# Refining a nanobody against a mayfly lectin

The target, galactose-specific lectin nattectin-like from *Neocloeon triangulifer*: MKTKGATLIILCICIAGFLPGNGKADSAIGAVVELMISNCVKVYDRLNIGVTETGTYLFTTQYLTWDEARQYCKGLGLELATTDTKLKTDVIFEEALDKFKNETARFWTSGSDKGRKPGKFFWSNGNALNESLWLSGQPKNVNDKEPSCITLRKGGLGDCPCSVRRRTVCEYIE

The starting binder, a nanobody (VHH): QVQLVESGGGLVQVGGSLRLSCVVSGSTVRFATFGWYRQAPGKRREMVADIKFANRTKYAGSVKGRFTISRDNAKKTSYLQMNNVKPEDTGVYYCRLRKTGEYWGQGTQVTVSS

Predicted complex (target, then binder):
Amino acid sequence: MKTKGATLIILCICIAGFLPGNGKADSAIGAVVELMISNCVKVYDRLNIGVTETGTYLFTTQYLTWDEARQYCKGLGLELATTDTKLKTDVIFEEALDKFKNETARFWTSGSDKGRKPGKFFWSNGNALNESLWLSGQPKNVNDKEPSCITLRKGGLGDCPCSVRRRTVCEYIE
Amino acid sequence: QVQLVESGGGLVQVGGSLRLSCVVSGSTVRFATFGWYRQAPGKRREMVADIKFANRTKYAGSVKGRFTISRDNAKKTSYLQMNNVKPEDTGVYYCRLRKTGEYWGQGTQVTVSS
């Protein structure tokens, strides 16, 4: 099984961690590892990559339709983020807020009702949306003319027509 | 089972200093976020400080410049150094760990006396 978030951390440690004689974990080796991890996080921050408790995420600045966003993430070997728990919604948006300083920002996620009855939302992993994750008054763009897609927002989820252009959060798949 | 135990609370004079500790057992902490929150009688629990992975910190405006949050991952411990304390700093201080879930300690009382 692929460990996407751990893979990024491992790659970063491997680049900085070509240190000889690391067969034991003493305080000096531990301090070097902590410094290397901290420096890797600074590099990732400059690339809009957030390493968090719930995984590793790439935040885009460009505005894309949902289908364009999905292809963008896949082209990088990533997926649109699945924000299927309260913890993930909170942690991912907190990271986005730290990077962009914009409380009203909206980011495409993997959730949509494409190919389903209007208003029946599913994540890319095939699981149905937990309705408790909607912000008050959401969803509000469900109709039978075009599909609706899920955006990550401050405090929870909302929907937009999949044809609207939004920023994107991609998830490293583990 | 994840447990958080706060310590270091007590009575402190206005303008004095106090250091709170939060020790975690039953979980790793390296990639987790520690938080310190406080609750005065009759008030809501409020954020005081957070320290994220790679030592990124945030502070409530009311404590910025006076309080310092830190962590020691080897000891699974977070610290809150409280300097130049004021009467309004009185309350129960809670440690929070955010990882796969959200975990809270039982709290430690801080009382600032004149």
């Amino acid at each position: 099984m692929k460990t996407k978030g751990a893979t990024l951390i491992i790659l970063c440690i491997c680049i900085a961690g070509f240190l000889p004689g690391n067969g034991k974990a003493d305080s000096a080796i531990g301090a070097v590892v902590e410094l290397m991890i901290s420096n890797c996080v600074k590099v990732y921050d400059r690339l809009n990559i957030g390493v968090t408790e719930t995984g590793t995420y790439l935040f885009t600045t460009q505005y894309l339709t949902w289908d364009e966003a999905r292809q963008y993430c896949k082209g990088l070997g990533l997926e649109l983020a699945t924000t299927d728990t309260k913890l993930k919604t909170d942690v991912i948006f907190e990271e986005a807020l730290d990077k962009f300083k914009n409380e009203t920002a909206r980011f495409w996620t993997s959730g949509s009702d494409k190919g389903r009855k209007p208003g029946k939302f599913f994540w890319s992993n095939g699981n149905a949306l937990n309705e408790s994750l909607w912000l008050s008054g959401q969803p509000k763009n469900v109709n039978d003319k075009e599909p609706s897609c899920i955006t990550l927002r401050k405090g929870g989820l909302g929907d937009c027509p999949c044809s609207v252009r939004r920023r994107t959060v991609c998830e490293y798949i583990e | 089972q994840v447990q958080l135990v706060e310590s270091g609370g007590g009575l402190v004079q206005v303008g004095g200093s106090l250091r709170l500790s939060c020790v975690v057992s039953g979980s790793t902490v390296r990639f987790a976020t520690f938080g310190w929150y406080r609750q005065a009688p009759g008030k809501r629990r409020e954020m005081v400080a957070d320290i994220k992975f790679a030592n990124r910190t945030k502070y409530a405006g009311s404590v910025k410049g006076r309080f310092t949050i830190s962590r020691d991952n080897a000891k699974k411990t977070s610290y809150l150094q409280m300097n130049n304390v004021k009467p309004e700093d009185t309350g129960v201080y809670y440690c929070r760990l955010r990882k796969t879930g959200e975990y809270w300690g039982q709290g430690t009382q801080v009382t600032v006396s004149s």

The site combines hydrophobic and acidic surfaces. At the start, binder F53 in CDR2 rests against target I37, V41 and V51, while binder K52, R56 and K58 form salt bridges with target E94, E95 and D98, respectively. In CDR3, binder R98 pairs with target E53 and E94 and lies against target L87 and V91. In CDR1, binder R30, F31 and T33 meet target E34, I9 and E53, respectively.

All structures and binding effects here are predicted by computation, not measured in a laboratory. Residues are numbered sequentially along each chain, without an antibody numbering scheme. Every replacement is in the binder, and each variant is made from, and compared with, the best design so far.

## 1. A54→G

Does A54→G push predicted affinity up or down?

Result: Up, and the replacement is carried forward. Binder A54 in CDR2 sits against target V41, which glycine only grazes. Reduced contact does not explain the gain, but glycine's backbone freedom may let the loop settle more comfortably.

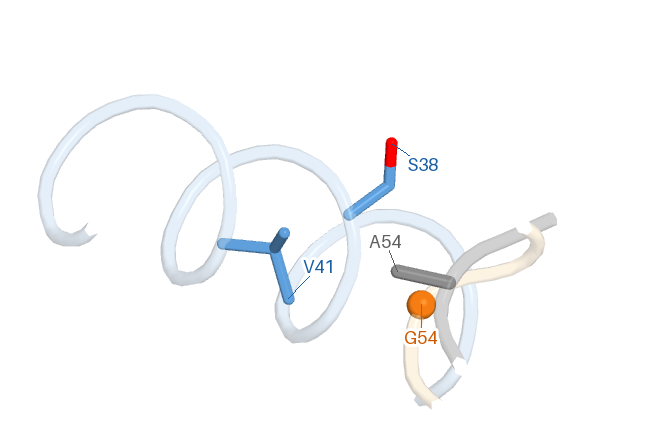
Binder A54→G near target S38 and V41, with the old side chain in gray, the new in orange and target residues in blue. Each close-up shows one of several predicted models, with close polar atoms joined by dashes; some don't hold up in repeat predictions, and the text doesn't count them.

## 2. R30→G + F53→L

Does R30→G + F53→L leave predicted affinity intact?

Result: No, it drops sharply, and the variant is set aside. Binder R30 pairs with target E34, and both touches target A16 and hydrogen-bonds to its backbone. Binder F53 covers target I37, V41 and V51. The variant has no reliable placement on the target. Losing the arginine or shrinking the aromatic ring to leucine could each be responsible.

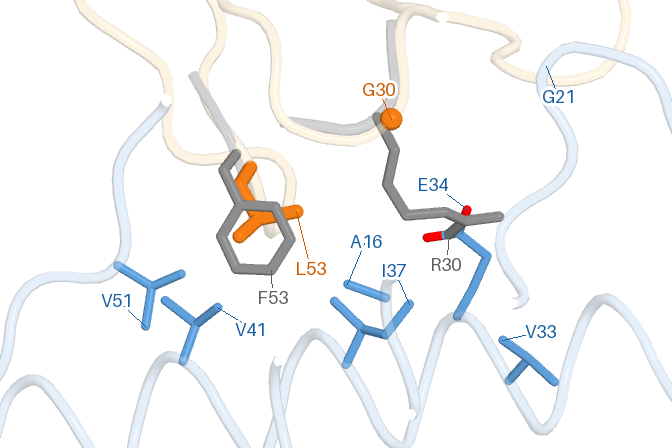
Binder R30→G + F53→L with target A16, E34, I37, V41 and V51.

## 3. K58→R

What binding outcome is expected for K58→R?

Result: Likely comparable to the best design so far, so K58 stays. Binder K58 in CDR2 now only brushes target D98, whereas arginine forms a salt bridge with target E94. That pairing may add little because binder K52 and R98 already engage the same glutamate.

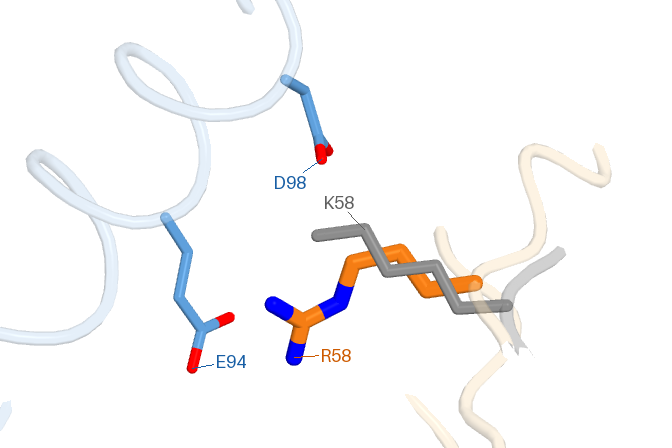
Binder K58→R with target E94 and D98.

## 4. K52→W

How is K52→W predicted to fare against the target?

Result: It fares far worse in the prediction, and K52 stays. Binder K52 in CDR2 forms a salt bridge with target E94, while the tryptophan variant cannot be placed with confidence. A bulky, neutral ring probably suits this acidic surface less than a flexible, positive side chain.

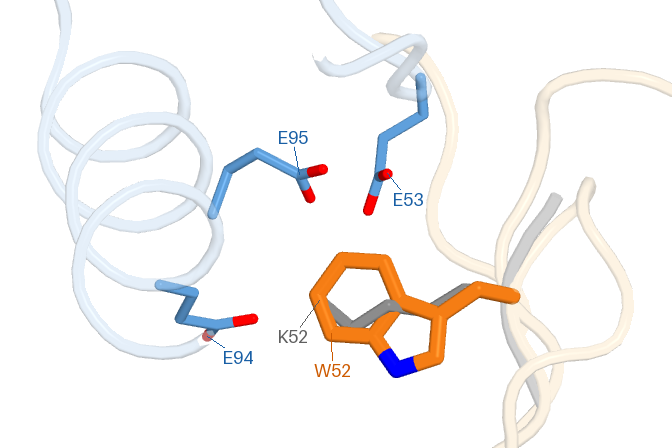
Binder K52→W, superimposed on the earlier design's pose, with target E53, E94 and E95.

## 5. T28→D + K99→N

Would you expect T28→D + K99→N to raise or lower affinity?

Result: Predicted affinity rises, and both replacements are kept. Binder position 28 in CDR1 makes no stable target contact before or after. Position 99 in CDR3 skims target E53, T54 and L87 as either lysine or asparagine. Elsewhere, binder R30 loses its salt bridge with target E34. These contacts do not explain the gain, and neither replacement can be credited alone.

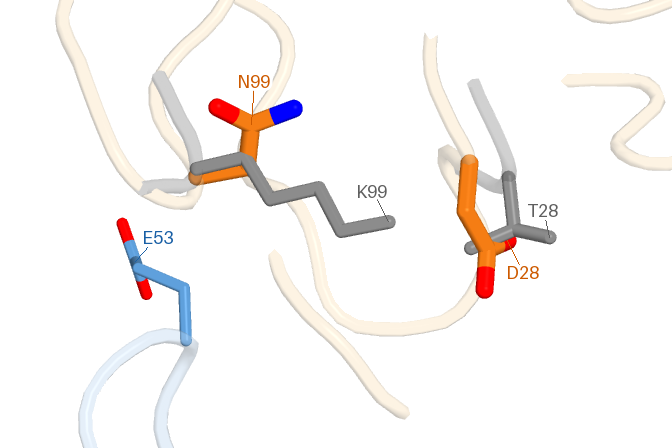
Binder T28→D + K99→N with target E53.

## 6. R98→K + N99→R

Is computed affinity preserved with R98→K + N99→R?

Result: No, it falls steeply, and neither replacement is kept. Binder R98 bridges target E53 and E94 and rests on target L87 and V91, while binder N99 makes only glancing contacts. No dependable complex emerges for the variant. Lysine keeps the charge but may be unable to span both acids as arginine's broad guanidinium group does. The change at 99 could also contribute.

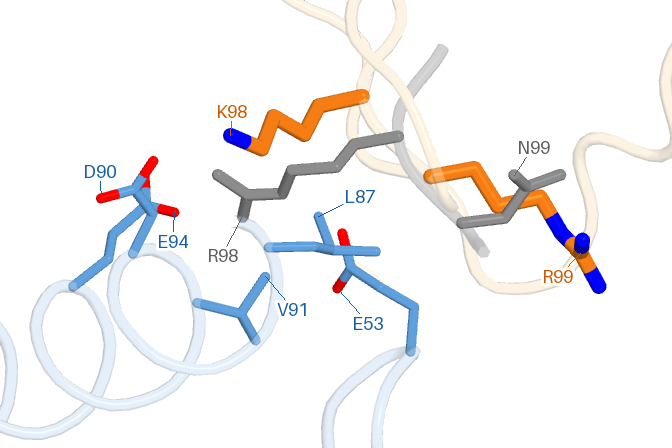
Binder R98→K + N99→R with target E53, L87, D90, V91 and E94.

## 7. N55→V

What is the expected effect of N55→V on binding?

Result: Likely severely impaired, so N55 stays. Binder N55 in CDR2 hardly reaches target E34, yet with valine the binder's placement becomes uncertain. So faint a contact does not account for so large a loss.

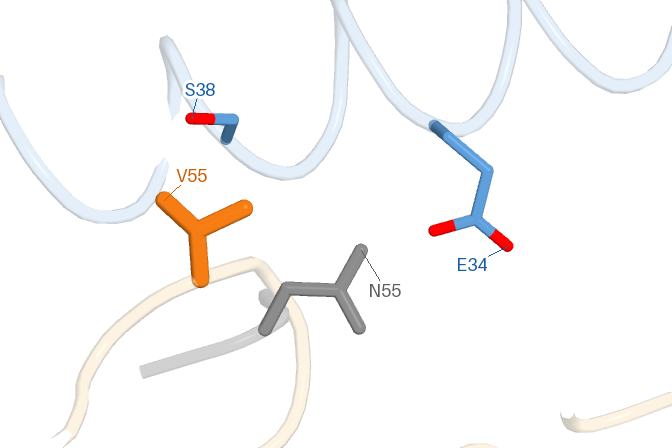
Binder N55→V with target E34 and S38.

## 8. N55→G

How does N55→G compare with the best design so far?

Result: It is predicted to fare far worse and is set aside. Replacing the same lightly contacting asparagine again leaves no convincing bound arrangement. Since both branched valine and flexible glycine do poorly, asparagine's polar side chain may help shape CDR2 itself.

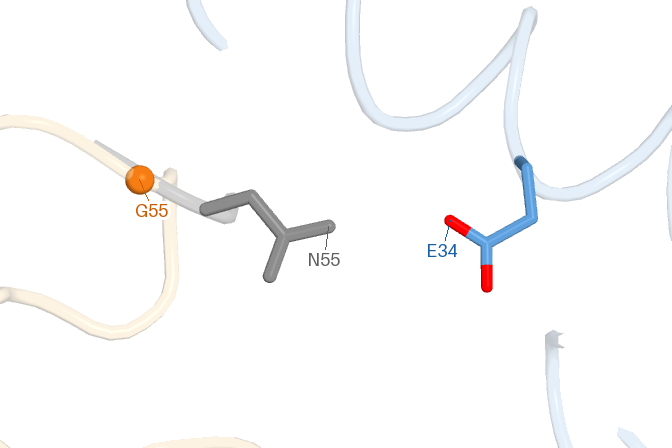
Binder N55→G with target E34.

## 9. K52→H

Which way does K52→H move modelled affinity?

Result: Far down, and K52 stays. Lysine pairs with target E94, whereas the histidine variant has no trustworthy pose. Histidine is shorter and mostly uncharged at neutral pH. Together with the tryptophan result, this suggests that the position needs both reach and positive charge.

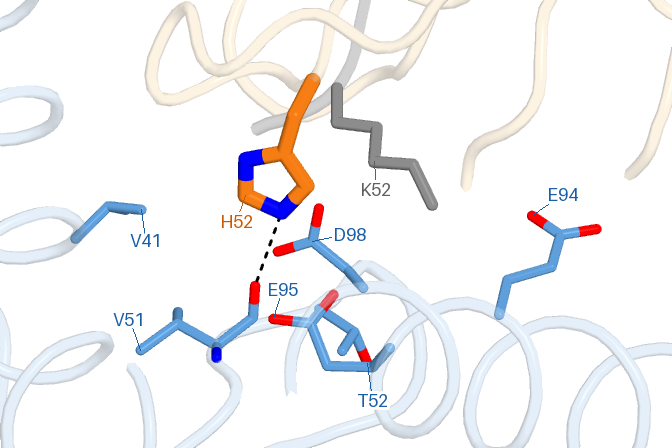
Binder K52→H with target V41, V51, T52, E94, E95 and D98.

## 10. F53→Y + R98→D

Does predicted affinity hold with F53→Y + R98→D?

Result: No, it drops greatly, and both replacements are discarded. Binder F53 here contacts target C12, A16, I37, V41 and V51, and binder R98 pairs with target E53 and E94. The variant's contacts cannot be assigned reliably. Tyrosine brings a hydroxyl to a hydrophobic patch, and aspartate brings negative charge toward two acids. Either could be costly.

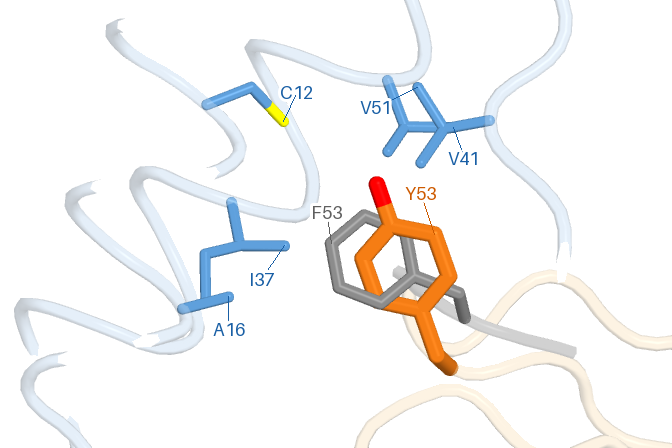
Binder F53→Y, superimposed on the earlier design's pose, with target C12, A16, I37, V41 and V51.

## 11. F31→R

What should we expect for binding after F31→R?

Result: Likely improved, and R31 is carried forward. Binder F31 in CDR1 lies against target A16 at this stage. Arginine instead hydrogen-bonds to the backbone of target T52 and G55, rests against G55, hydrogen-bonds to target T56 and forms a salt bridge with target E174. Its long side chain, tipped with hydrogen-bond donors, appears well matched to this polar region. That probably outweighs binder F53 losing contact with target C12.

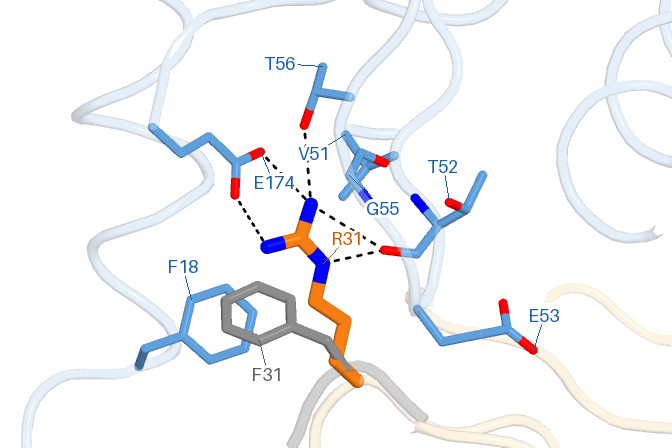
Binder F31→R with target T52, G55, T56 and E174.

## 12. T33→Y

How does the T33→Y variant fare in the prediction?

Result: It fares worse, so T33 stays. Binder T33 in CDR1 hydrogen-bonds to target E53, which tyrosine merely brushes. Binder K52 also switches from target E94 to E95 and D98, and binder R56 gains a hydrogen bond to the backbone of target V51. The larger ring may shift the interface in a way these new contacts cannot repay.

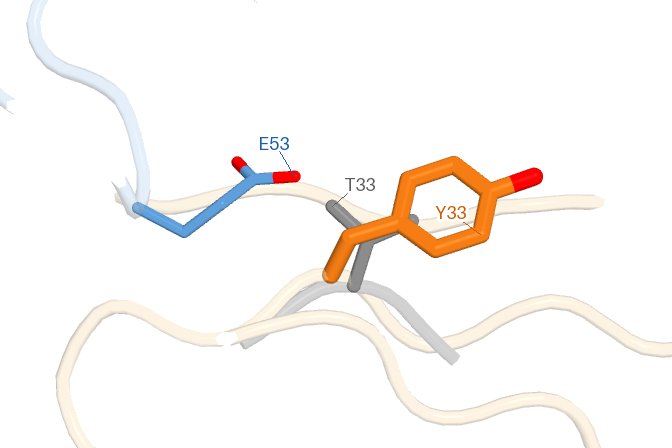
Binder T33→Y with target E53.

## 13. R98→N

Does R98→N send computed affinity higher or lower?

Result: Much lower, and R98 stays. Arginine links target E53 and E94 while lying along target L87 and V91. With asparagine, no clear binding arrangement is found. This single replacement shows that the position matters on its own, probably because a short, neutral amide supplies neither the charge nor the reach.

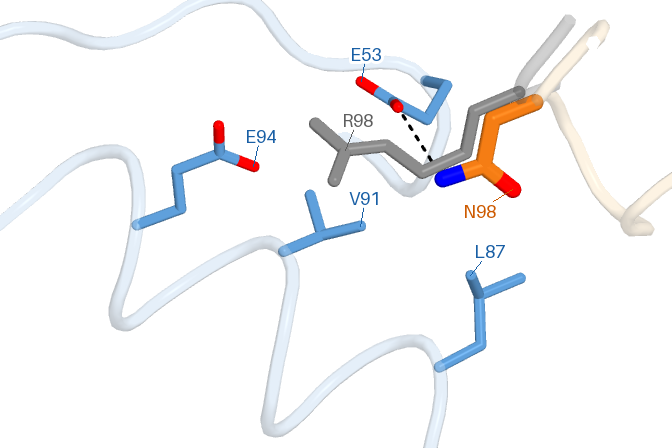
Binder R98→N with target E53, L87, V91 and E94.

## 14. R31→S + R98→Y

Does R31→S + R98→Y leave modelled affinity unchanged?

Result: No, it falls heavily, and both arginines stay. Binder R31 engages target T52, G55, T56 and E174, and binder R98 engages target E53 and E94. The variant cannot be positioned reliably. Neither serine nor tyrosine can form the salt bridges, though their shares of the loss cannot be separated.

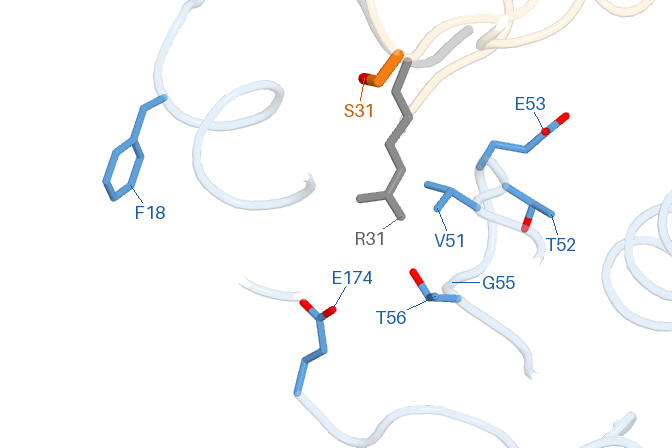
Binder R31→S with target T52, G55, T56 and E174.

## 15. R98→S

What is the expected binding outcome of R98→S?

Result: Likely impaired, so R98 stays. Serine hydrogen-bonds to target E53 but gives up arginine's salt bridges and its contact with target L87 and V91. Elsewhere, binder K58 pairs with target E94, and binder R56 hydrogen-bonds to the backbone of target V51. This partial compensation may be why serine costs less than asparagine.

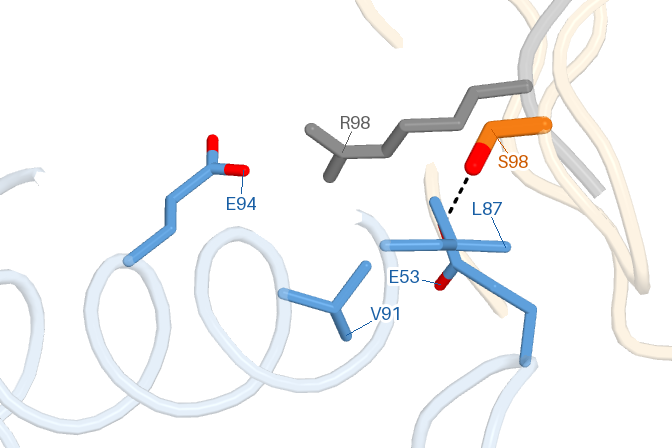
Binder R98→S with target E53, L87, V91 and E94.

## 16. R31→E + F53→N

How does R31→E + F53→N fare beside the best design so far?

Result: It is predicted to fare far worse and is not kept. Binder R31 reaches target E174, and binder F53 covers target I37, V41 and V51, but the variant's pose is unresolved. Glutamate may repel that acid, and asparagine may cover the hydrophobic patch poorly. The two effects are not isolated.

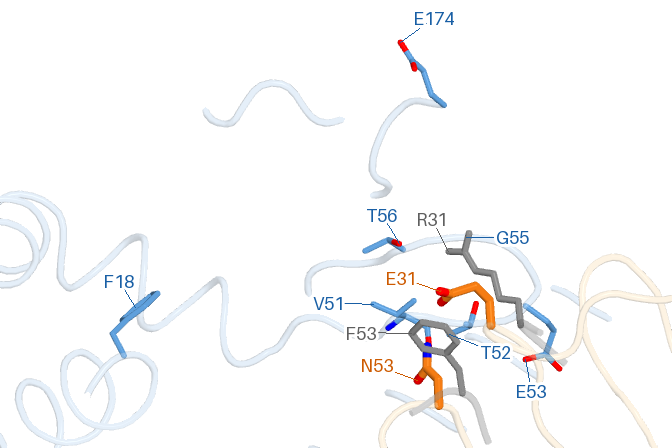
Binder R31→E + F53→N with target V51, T52, G55, T56 and E174.

## 17. R31→I

In your view, does R31→I push affinity up or down?

Result: Predicted affinity goes far down, and R31 stays. Isoleucine only grazes target V51, T52 and E53, losing arginine's hydrogen bonds and its salt bridge with target E174. A new pairing of binder K52 with target D98 does not make up the difference. Both isoleucine and phenylalanine trail arginine, suggesting that this position rewards polar contacts over hydrophobic bulk.

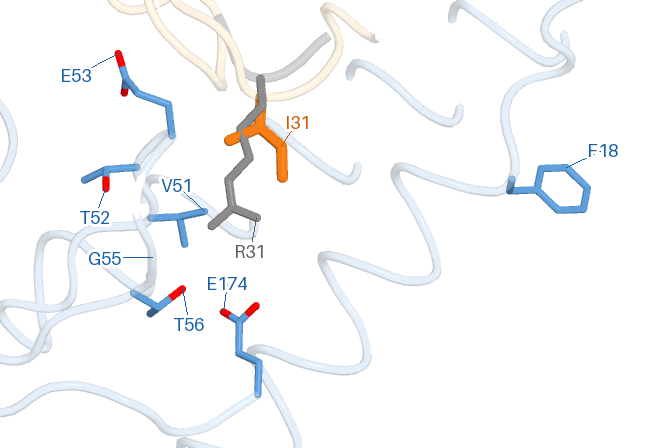
Binder R31→I with target V51, T52, E53, G55, T56 and E174.

## The overall best design

The final sequence: QVQLVESGGGLVQVGGSLRLSCVVSGSDVRRATFGWYRQAPGKRREMVADIKFGNRTKYAGSVKGRFTISRDNAKKTSYLQMNNVKPEDTGVYYCRLRNTGEYWGQGTQVTVSS

This design comes from variant 11 and carries T28→D + F31→R + A54→G + K99→N. It is predicted to bind far better than the starting nanobody, with moderate confidence in the modelled interface.

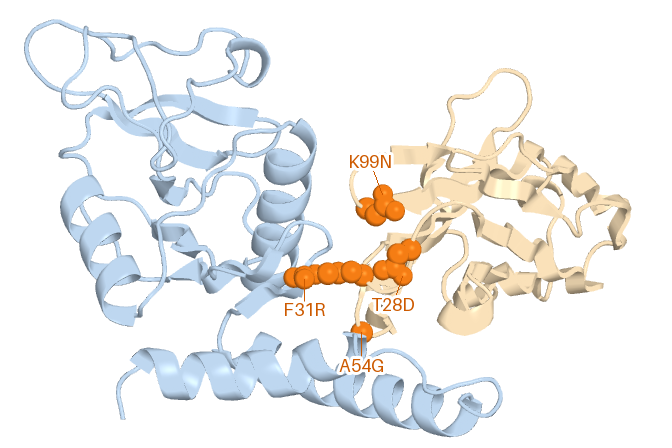
The final complex, with the target in pale blue, the binder in pale orange and side chains that differ from the start as orange spheres.

## What this target wants from a binder

The predictions favor long, positive side chains around a hydrophobic contact. Binder R31 reaches target E174 and hydrogen-bonds to target T52, G55 and T56. Binder R98 spans target E53 and E94 while resting on target L87 and V91, and binder K52 also pairs with target E94. Binder R56 adds salt bridges with target E95 and D98, and position 58 accepts lysine or arginine about equally.

Binder F53 covers target I37, V41 and V51. Keeping phenylalanine is the cautious choice, although it is only ever replaced alongside another residue. The predictions also favor small, hydrogen-bonding threonine at binder position 33, glycine at 54 and asparagine at 55. Binder D28 and N99 are supported only as a pair.

They disfavor shortening or neutralizing the side chains at binder positions 31, 52 and 98, and placing a bulky ring at 33. They also caution against treating a lightly contacting residue such as binder N55 as free to change.